# Mutating an antibody Fv against a PadR family regulator

Target, a PadR family transcriptional regulator from Eubacteriales: MELKLEQQFKKGALEMVLLSLIARQRSYGYELISRLQREGGGLFQETKEGTLYPILYRLEDEGLIESELASDSGRRVKKYYQITDLGLSALTERKSFWQSYKKVIDRLLEDAL

Starting Fv: VH: EVQLQQSGAELVKPGASVKLSCKASGYSYKYHATHWVKQRPGQGLEWIGLIIPYNEKAYYNEKFKTRATLTVDKSSSTAYMQLSSLTSEDSAVYYCARNPRFVPGRLLGVWGTGTTVTVSS VL: QIVLTQSPALMAASPGEKVTITCSVSSSVSTYYLHWYQQKSETSPKPWIYGTSNLVSGVPIRFSGSGSGTSYSLTISSLEAEDAATYYCQQSGSLPYTFGGGTKLEIK

Predicted complex (target, then binder):
Amino acid sequence: MELKLEQQFKKGALEMVLLSLIARQRSYGYELISRLQREGGGLFQETKEGTLYPILYRLEDEGLIESELASDSGRRVKKYYQITDLGLSALTERKSFWQSYKKVIDRLLEDAL
Amino acid sequence: EVQLQQSGAELVKPGASVKLSCKASGYSYKYHATHWVKQRPGQGLEWIGLIIPYNEKAYYNEKFKTRATLTVDKSSSTAYMQLSSLTSEDSAVYYCARNPRFVPGRLLGVWGTGTTVTVSS
Amino acid sequence: QIVLTQSPALMAASPGEKVTITCSVSSSVSTYYLHWYQQKSETSPKPWIYGTSNLVSGVPIRFSGSGSGTSYSLTISSLEAEDAATYYCQQSGSLPYTFGGGTKLEIK
Repeated sequence: MELKLEQQFKKGALEMVLLSLIARQRSYGYELISRLQREGGGLFQETKEGTLYPILYRLEDEGLIESELASDSGRRVKKYYQITDLGLSALTERKSFWQSYKKVIDRLLEDAL
Repeated sequence: EVQLQQSGAELVKPGASVKLSCKASGYSYKYHATHWVKQRPGQGLEWIGLIIPYNEKAYYNEKFKTRATLTVDKSSSTAYMQLSSLTSEDSAVYYCARNPRFVPGRLLGVWGTGTTVTVSS
Repeated sequence: QIVLTQSPALMAASPGEKVTITCSVSSSVSTYYLHWYQQKSETSPKPWIYGTSNLVSGVPIRFSGSGSGTSYSLTISSLEAEDAATYYCQQSGSLPYTFGGGTKLEIK
């Protein structure tokens, strides 16, 4: 699996994955990169701010996430993202589609000789 | 500050339908839903579903999906719930609730006072 | 769907006693999305604790919440008469939202 094909698959999934991470708990940009790297099994290790923030802006423009400036116990102010009710409904629909899609694709790719 | 004003008590016959209203006074964030919750006398809370003003889409607990219909009138900031084919099991207080913008964890932070529905034979 | 099971369903305790109410969750839920409500007779539920351990404004400091994964609790360090109510846990991490069955707390 070389660079271009792998990047295409990751791009198709990254928006849904980011929405899912934000849905589990509010988060800020650097934390999202760290969570992707920690939980992604190496798959998202190369994800950077230049890829992440355009997706966050699009999700916010669509009303799927919202952001606010907040400080944790007097620490530096950060831009936190959390999922909206619209975003949760969209994530639920996307996860359902993924499960149906995965099921069909796996069946069609099943070895037959 | 959002306040939720619910319609008055309903006395209805089995097999009939009822339409309950929940009017938001004050700011109502279009990306967050109005939720509906059922409570039978002396019983716990049961989530019925939600409706989102932005796209007018509703999502239901499977237990209610065939009999409950959630709608919203954006011009009046009013959400509605219609229950059809009523039985005595539908005698309950019905609450509407909202998650205000920026409230952590999608807490149902604002509740209406409830509408009592009595289904009598 | 995620099932929340509260224990006990009913309890009575004397003023000054420590009270603990538990909420068992059928599959792991983020602590950020586990909440508690207080409900007194003939009134709507009131938000009480959000995100497992954060007190809603105005809630007395004798209340606390804790837990993670599938096990959560609400504790009253020293019961007062005004604490007589029914307490519900609730999760908002996935649709459908679900509530626990409630714990009715009475004063002896």

The site spans helices, strands and loops. In the starting model, VH covers the target's Thr84, Asp85 and Leu86 and reaches the acidic Glu66 and Glu93, while VL meets Ala23 through Arg26. Numbering is sequential along each chain, and residues without a VH or VL label belong to the target. All structures and binding effects are computed predictions, with nothing measured experimentally.

## Design 1

Can you tell me whether VL p.Tyr32Glu improves or worsens binding to the target?

Neither; it is predicted to be neutral. Glutamate still packs against Gln25 and Arg26, trading tyrosine's hydrogen bond to Gln82 for one to the Arg26 backbone. The starting Fv remains the current lead.

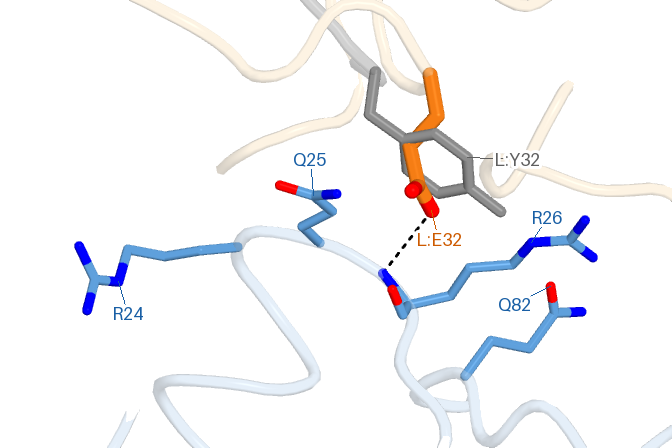
VL p.Tyr32Glu near Gln25, Arg26 and Gln82, with the old side chain gray, the new one orange and target residues blue. In every panel, a dashed line is a polar contact in that particular model; some don't hold up in repeat predictions, and the text doesn't count them.

## Design 2

Does VL p.Ser30Leu disrupt association with the target?

No, predicted association is essentially unaffected. Leucine cannot make serine's hydrogen bond to the Arg24 backbone but packs against that residue, which may compensate. The current lead stands.

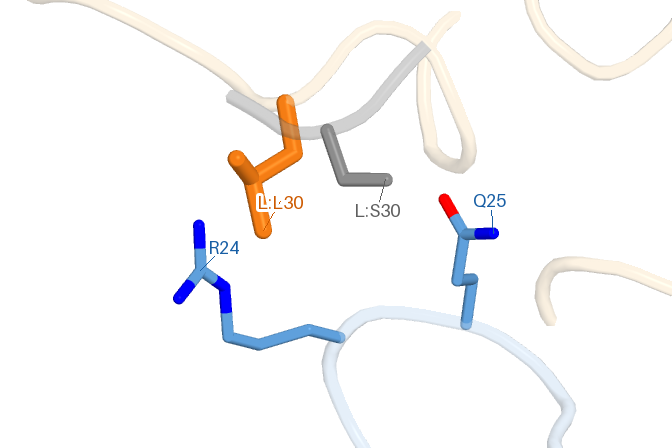
VL p.Ser30Leu beside Arg24 and Gln25.

## Design 3

I'm tempted to drop VH p.Ala33Gly + VH p.Asn99Arg + VL p.Ser30Asn. Would that mean missing a better binder?

Yes, predicted binding improves, and this becomes the current lead. In CDR-H3, VH Asn99 only grazed Asp85; the longer, positive arginine forms salt bridges with Asp85 and Glu66 and hydrogen-bonds to the Ile83 backbone. VH Gly33 retains its backbone bond to Asp85, and VL Asn30 adds a hydrogen bond to Gln25. Charge pairing is a plausible cause, but no mutation is tested alone.

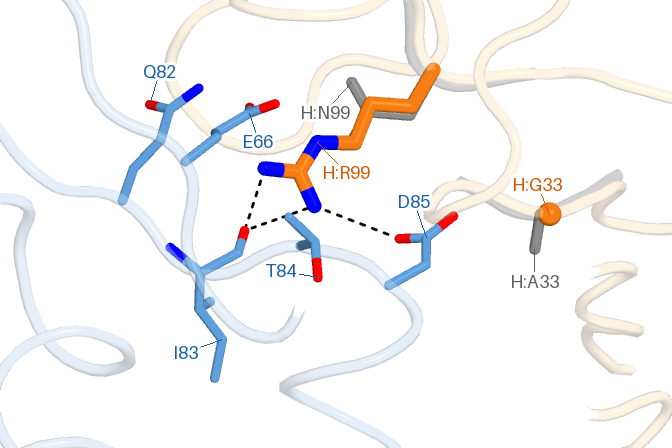
VH p.Ala33Gly + VH p.Asn99Arg near Glu66, Ile83 and Asp85.

## Design 4

Is complex formation favoured or disfavoured by VH p.His32Asp + VH p.Gly33Ala + VL p.Tyr33His?

Disfavoured in the prediction, so the current lead stays. VH His32 packed against Thr84 and Asp85; aspartate puts negative charge beside Glu66 and Asp85, suggesting repulsion. VH Ala33 adds packing on Asp85, and VL His33 preserves tyrosine's contacts, though neither can be cleared of blame.

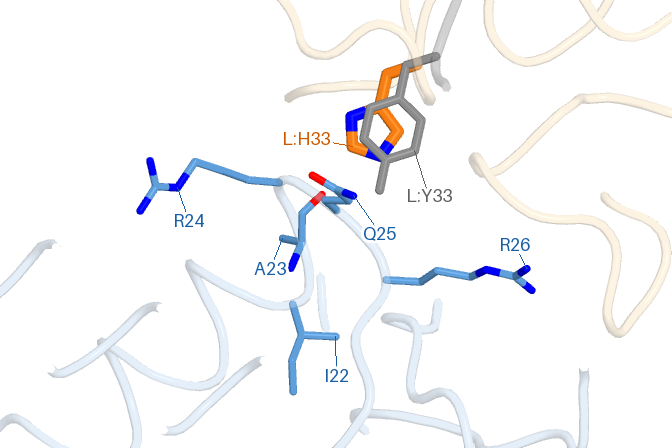
VL p.Tyr33His beside Ala23 and Arg24.

## Design 5

Does VH p.Tyr29Trp + VH p.Tyr54Phe improve or worsen binding?

Neither; modelled binding is about the same, and neither mutation is kept. Tryptophan hydrogen-bonds to Glu66, which VH Tyr29 only brushes in the current lead. VH Phe54 packs against Leu86 as tyrosine did, suggesting the hydroxyl matters little.

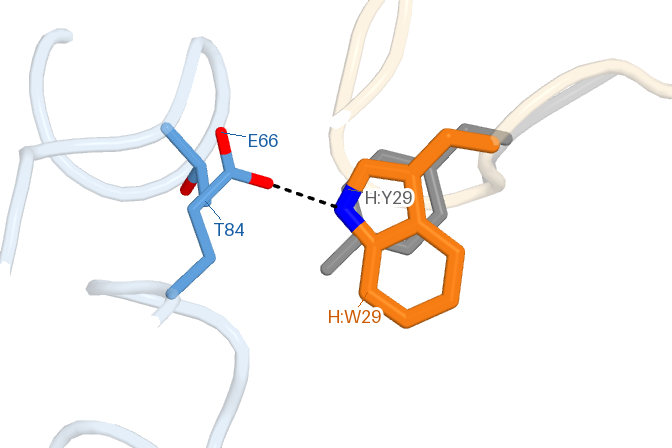
VH p.Tyr29Trp near Glu66 and Thr84.

## Design 6

Does VL p.Leu95Asn disrupt association?

No, the prediction hardly moves, and the current lead stays. Neither leucine nor asparagine at this CDR-L3 position touches the target steadily, which probably explains the tolerance.

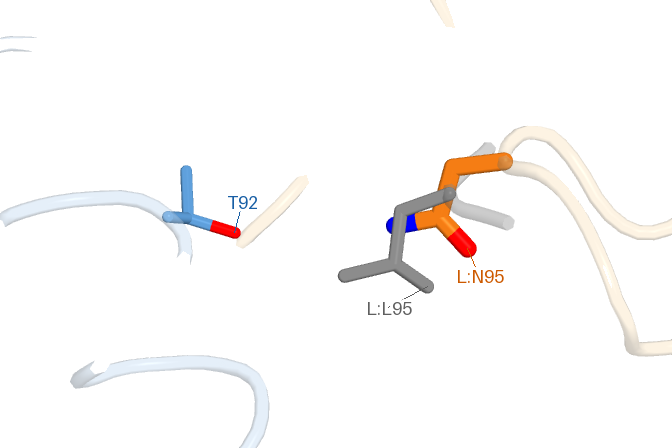
VL p.Leu95Asn near Thr92.

## Design 7

Would dropping VH p.Phe102Tyr mean missing a better binder?

No, it is expected to bind about the same and is set aside. Tyrosine packs against Glu68 but loses phenylalanine's packing on Glu66 and Ser67. Its backbone still hydrogen-bonds to Glu66, an interaction that needs no particular ring.

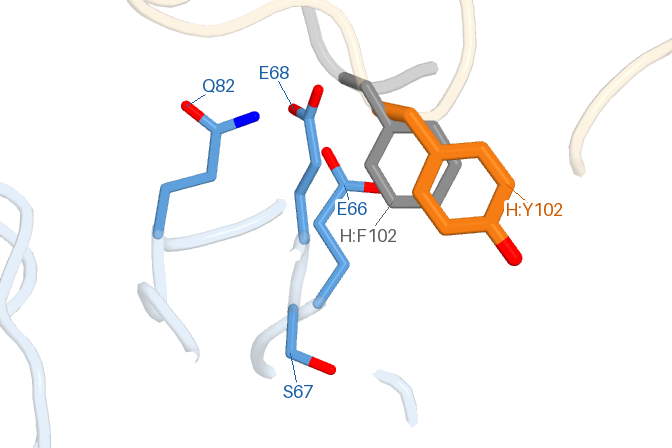
VH p.Phe102Tyr alongside Glu66, Ser67 and Glu68.

## Design 8

Is complex formation favoured or disfavoured by VH p.Ile52Leu + VH p.Arg99Leu?

Strongly disfavoured in the prediction; the current lead stays. VH Ile52 packed against Asp85 and Leu86, while VH Arg99 paired with two carboxylates. Leucine cannot supply that charge, a likely problem. However, the model cannot place this Fv reliably, so its contacts are unknown, and either mutation may contribute.

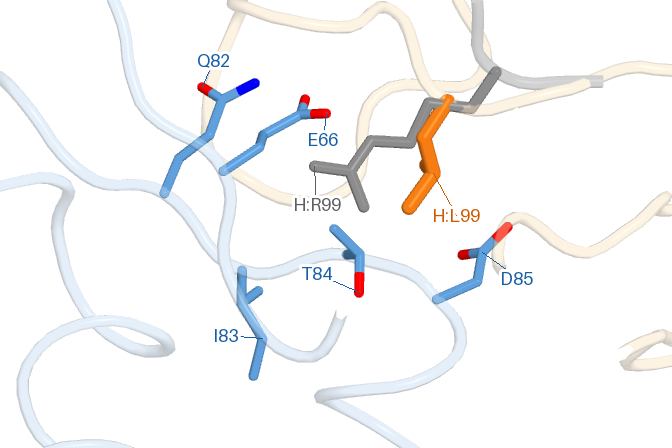
VH p.Arg99Leu with Glu66, Ile83 and Asp85.

## Design 9

Can you tell me whether VH p.Phe102Gln + VL p.Tyr33Phe improves or worsens binding?

It improves predicted binding and becomes the current lead. VH Gln102 keeps the backbone bond to Glu66 and replaces aromatic packing with a hydrogen bond to the Ser67 backbone, which may suit this polar strand. VL Phe33 loses the hydroxyl's bond to the Ala23 backbone but still packs against Arg24. Their individual contributions are unresolved.

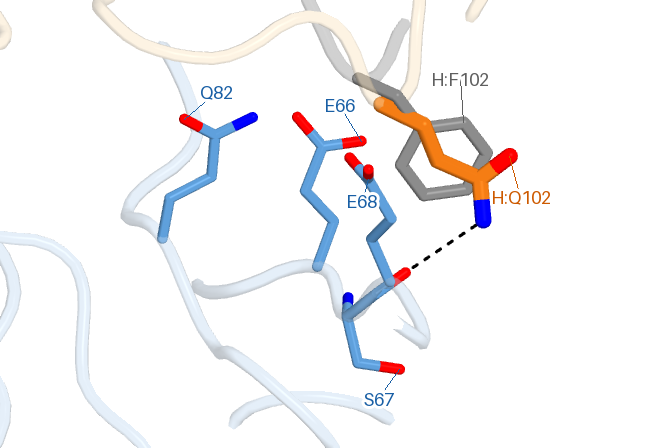
VH p.Phe102Gln alongside Glu66, Ser67 and Glu68.

## Design 10

Does VH p.Tyr31Gly disrupt association?

No, predicted association is promoted, giving a new current lead. Tyrosine packed against Glu62, Gly63, Thr84 and Leu86. Glycine gives this up, keeps the backbone bonds to Asp85 and Leu86, and adds one to Thr84. VH Lys30 now reaches Asp61 and Glu62, and VH Tyr29 packs against Thr84. Removing the side chain apparently lets CDR-H1 settle closer.

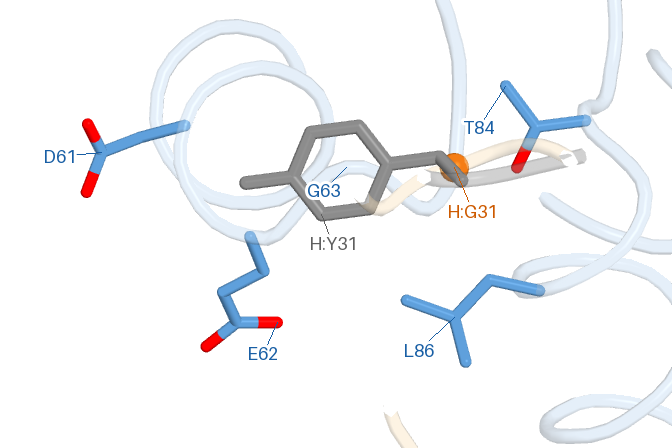
VH p.Tyr31Gly near Asp61, Glu62, Thr84 and Leu86.

## Design 11

I'm tempted to drop VH p.Gly31Asn. Would I miss a better binder?

No, drop it; predicted binding declines sharply. Asparagine packs against Gly63, Thr84 and Leu86, but glycine's bond to Thr84 disappears, along with the contacts VH Tyr29 and VH Lys30 had gained. Even a modest side chain seems to obstruct the loop.

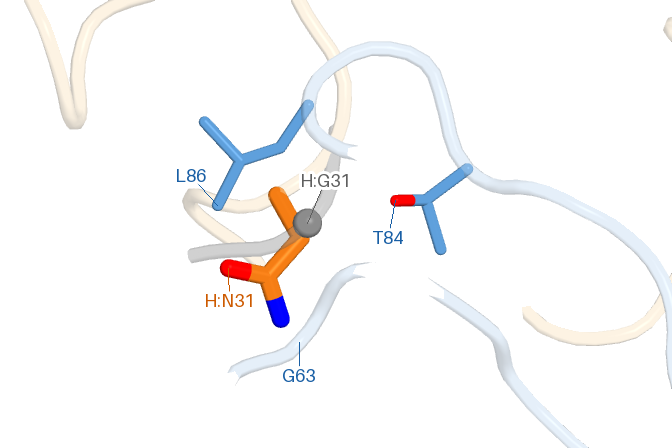
VH p.Gly31Asn beside Gly63, Thr84 and Leu86.

## Design 12

On the current lead, is complex formation favoured or disfavoured by VL p.Tyr32Glu?

Favoured in the prediction, and the mutation is carried forward. Glutamate again exchanges the Gln82 hydrogen bond for one to the Arg26 backbone and packs against Gln25 and Arg26. This time VH Arg99, absent in design 1, picks up Gln82. That handover may explain why a previously neutral mutation now helps.

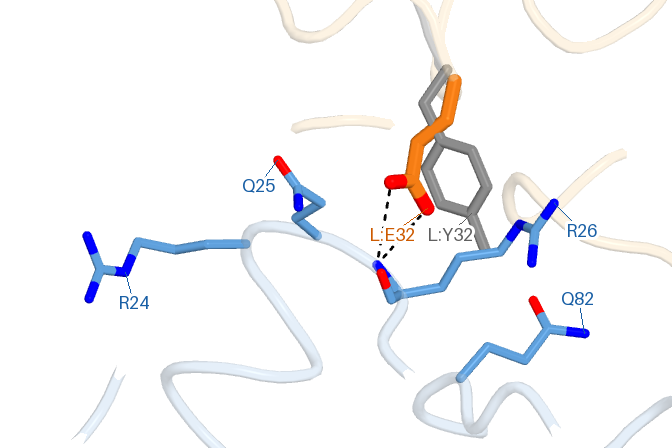
VL p.Tyr32Glu near Gln25, Arg26 and Gln82.

## Design 13

Does VH p.Tyr29Lys + VH p.Tyr54Val + VH p.Lys57Met improve or worsen binding?

It worsens predicted binding; the current lead stays. VH Lys29 gains a salt bridge with Glu66 but loses tyrosine's packing on Thr84. The shorter VH Val54 scarcely reaches Leu86, and uncharged VH Met57 forfeits the Glu93 salt bridge. Together, the losses seem to outweigh the new charge pair.

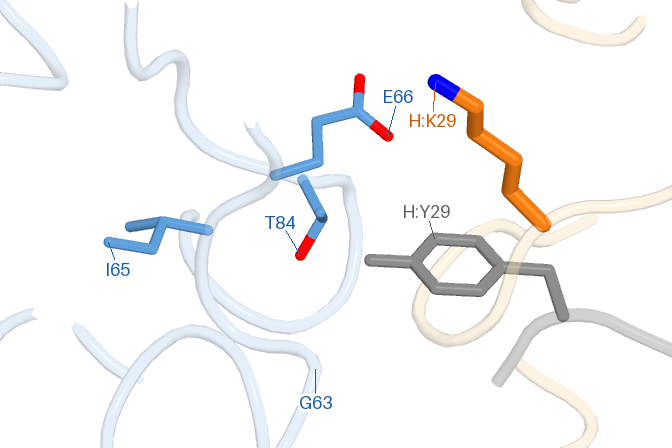
VH p.Tyr29Lys beside Glu66 and Thr84.

## Design 14

Does VH p.Gly31Ile + VH p.Arg99Asn disrupt association?

Yes, severely in the prediction, so neither is kept. VH Ile31 packs against the target but loses glycine's bonds to Thr84 and Asp85, and VH Lys30 lets go of Asp61 and Glu62. VH Asn99 offers just a hydrogen bond to Asp85 in place of arginine's salt bridge and bonds to Gln82 and Ile83. Both changes plausibly hurt.

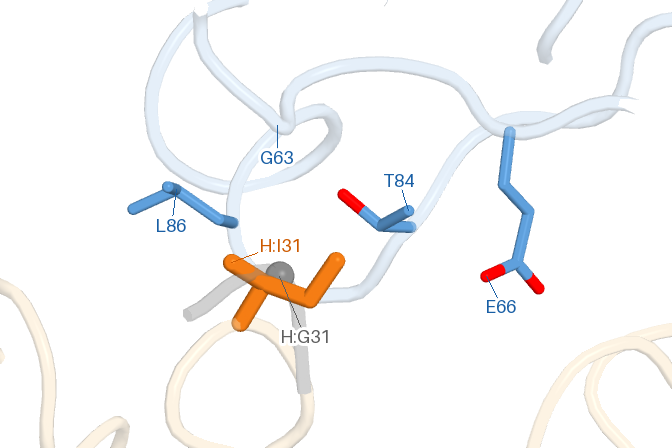
VH p.Gly31Ile beside Gly63, Thr84 and Leu86.

## Design 15

If I drop VH p.Asn55Asp, do I miss a better binder?

No, computed binding is about the same, and the current lead stays. Aspartate preserves asparagine's packing on Leu86 and hydrogen bond to Ser89. Its negative charge lies near Glu93, with no evident net cost.

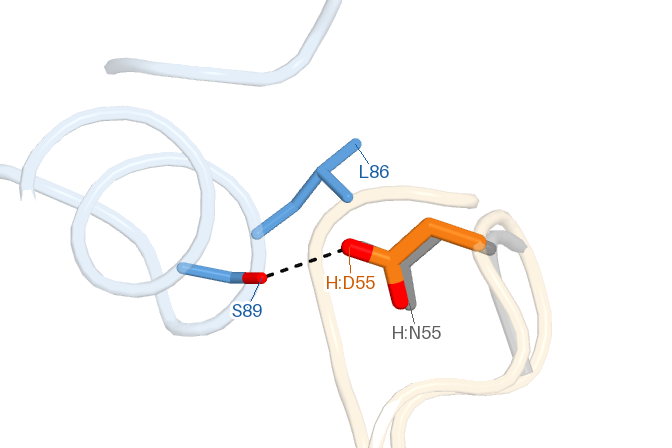
VH p.Asn55Asp beside Leu86 and Ser89.

## Design 16

Is complex formation favoured or disfavoured by VH p.Tyr29Phe + VH p.Gln102Leu + VL p.Phe33Tyr?

Disfavoured, the model predicts, and none is retained. VH Phe29 packs as tyrosine did, and VL Tyr33 regains its bond to Ala23. Nonpolar VH Leu102 packs against Glu66 but loses glutamine's bond to Ser67, while VH Arg99 and VH Gly105 lose theirs to Gln82. Weakened CDR-H3 hydrogen bonding may be responsible, though no mutation is isolated.

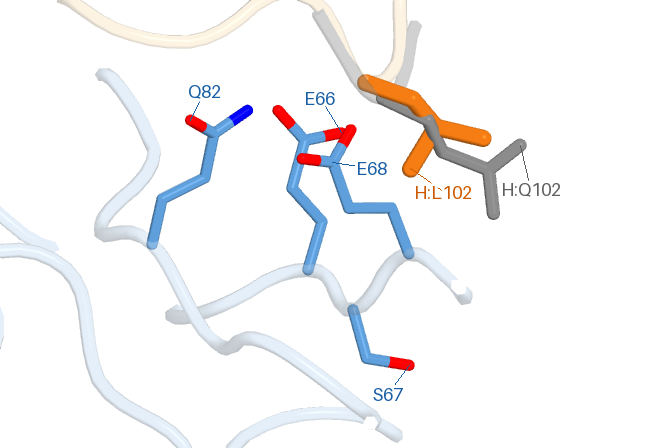
VH p.Gln102Leu near Glu66, Ser67 and Gln82.

## Design 17

Can you tell me whether VH p.Gly31Tyr + VH p.Gly33Ala improves or worsens binding?

It worsens predicted binding, leaving the current lead in place. Both restored side chains pack against the target, tyrosine on Gly63, Thr84 and Leu86 and alanine on Asp85. Yet glycine's Thr84 bond and the VH Lys30 contacts with Asp61 and Glu62 vanish again. This fits crowding at VH position 31; alanine's share is unknown.

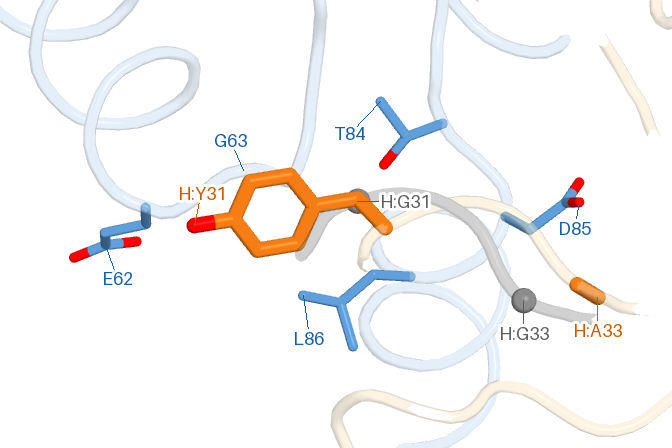
VH p.Gly31Tyr + VH p.Gly33Ala near Glu62, Thr84, Asp85 and Leu86.

## What this target wants from a binder

Design 12 is the best overall, with a confidently modelled interface and far better predicted binding than the start. It carries VH p.Tyr31Gly + VH p.Ala33Gly + VH p.Asn99Arg + VH p.Phe102Gln + VL p.Ser30Asn + VL p.Tyr32Glu + VL p.Tyr33Phe.

Final sequence: VH: EVQLQQSGAELVKPGASVKLSCKASGYSYKGHGTHWVKQRPGQGLEWIGLIIPYNEKAYYNEKFKTRATLTVDKSSSTAYMQLSSLTSEDSAVYYCARRPRQVPGRLLGVWGTGTTVTVSS VL: QIVLTQSPALMAASPGEKVTITCSVSSSVNTEFLHWYQQKSETSPKPWIYGTSNLVSGVPIRFSGSGSGTSYSLTISSLEAEDAATYYCQQSGSLPYTFGGGTKLEIK

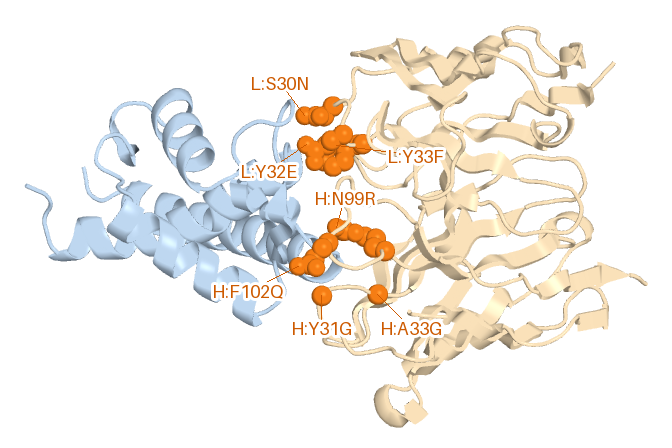
The final complex, with the target pale blue, the binder pale orange and side chains that differ from the start as orange spheres.

The predictions favour a CDR-H1 whose backbone lies against Thr84, Asp85 and Leu86. Glycine at VH 31 has the clearest support, since tyrosine and asparagine both fare worse in single-mutation comparisons. Glycine at VH 33 is favoured only in combination.

The acidic surface appears to suit positive partners: VH Arg99 for Asp85, VH Arg101 for Glu66 and VH Lys57 for Glu93. The favoured design also has an aromatic ring at VH 54 against Leu86 and polar glutamine at VH 102 along Ser67. In VL, Phe33 packs against Arg24, and Glu32 helps beside Arg26, though only in the later background.

The predictions argue against side chains at VH 31 and, from combined mutations, against acid at VH 32 or losing arginine at VH 99. Added contacts seem worthwhile only when the neighbouring hydrogen bonds and salt bridges survive.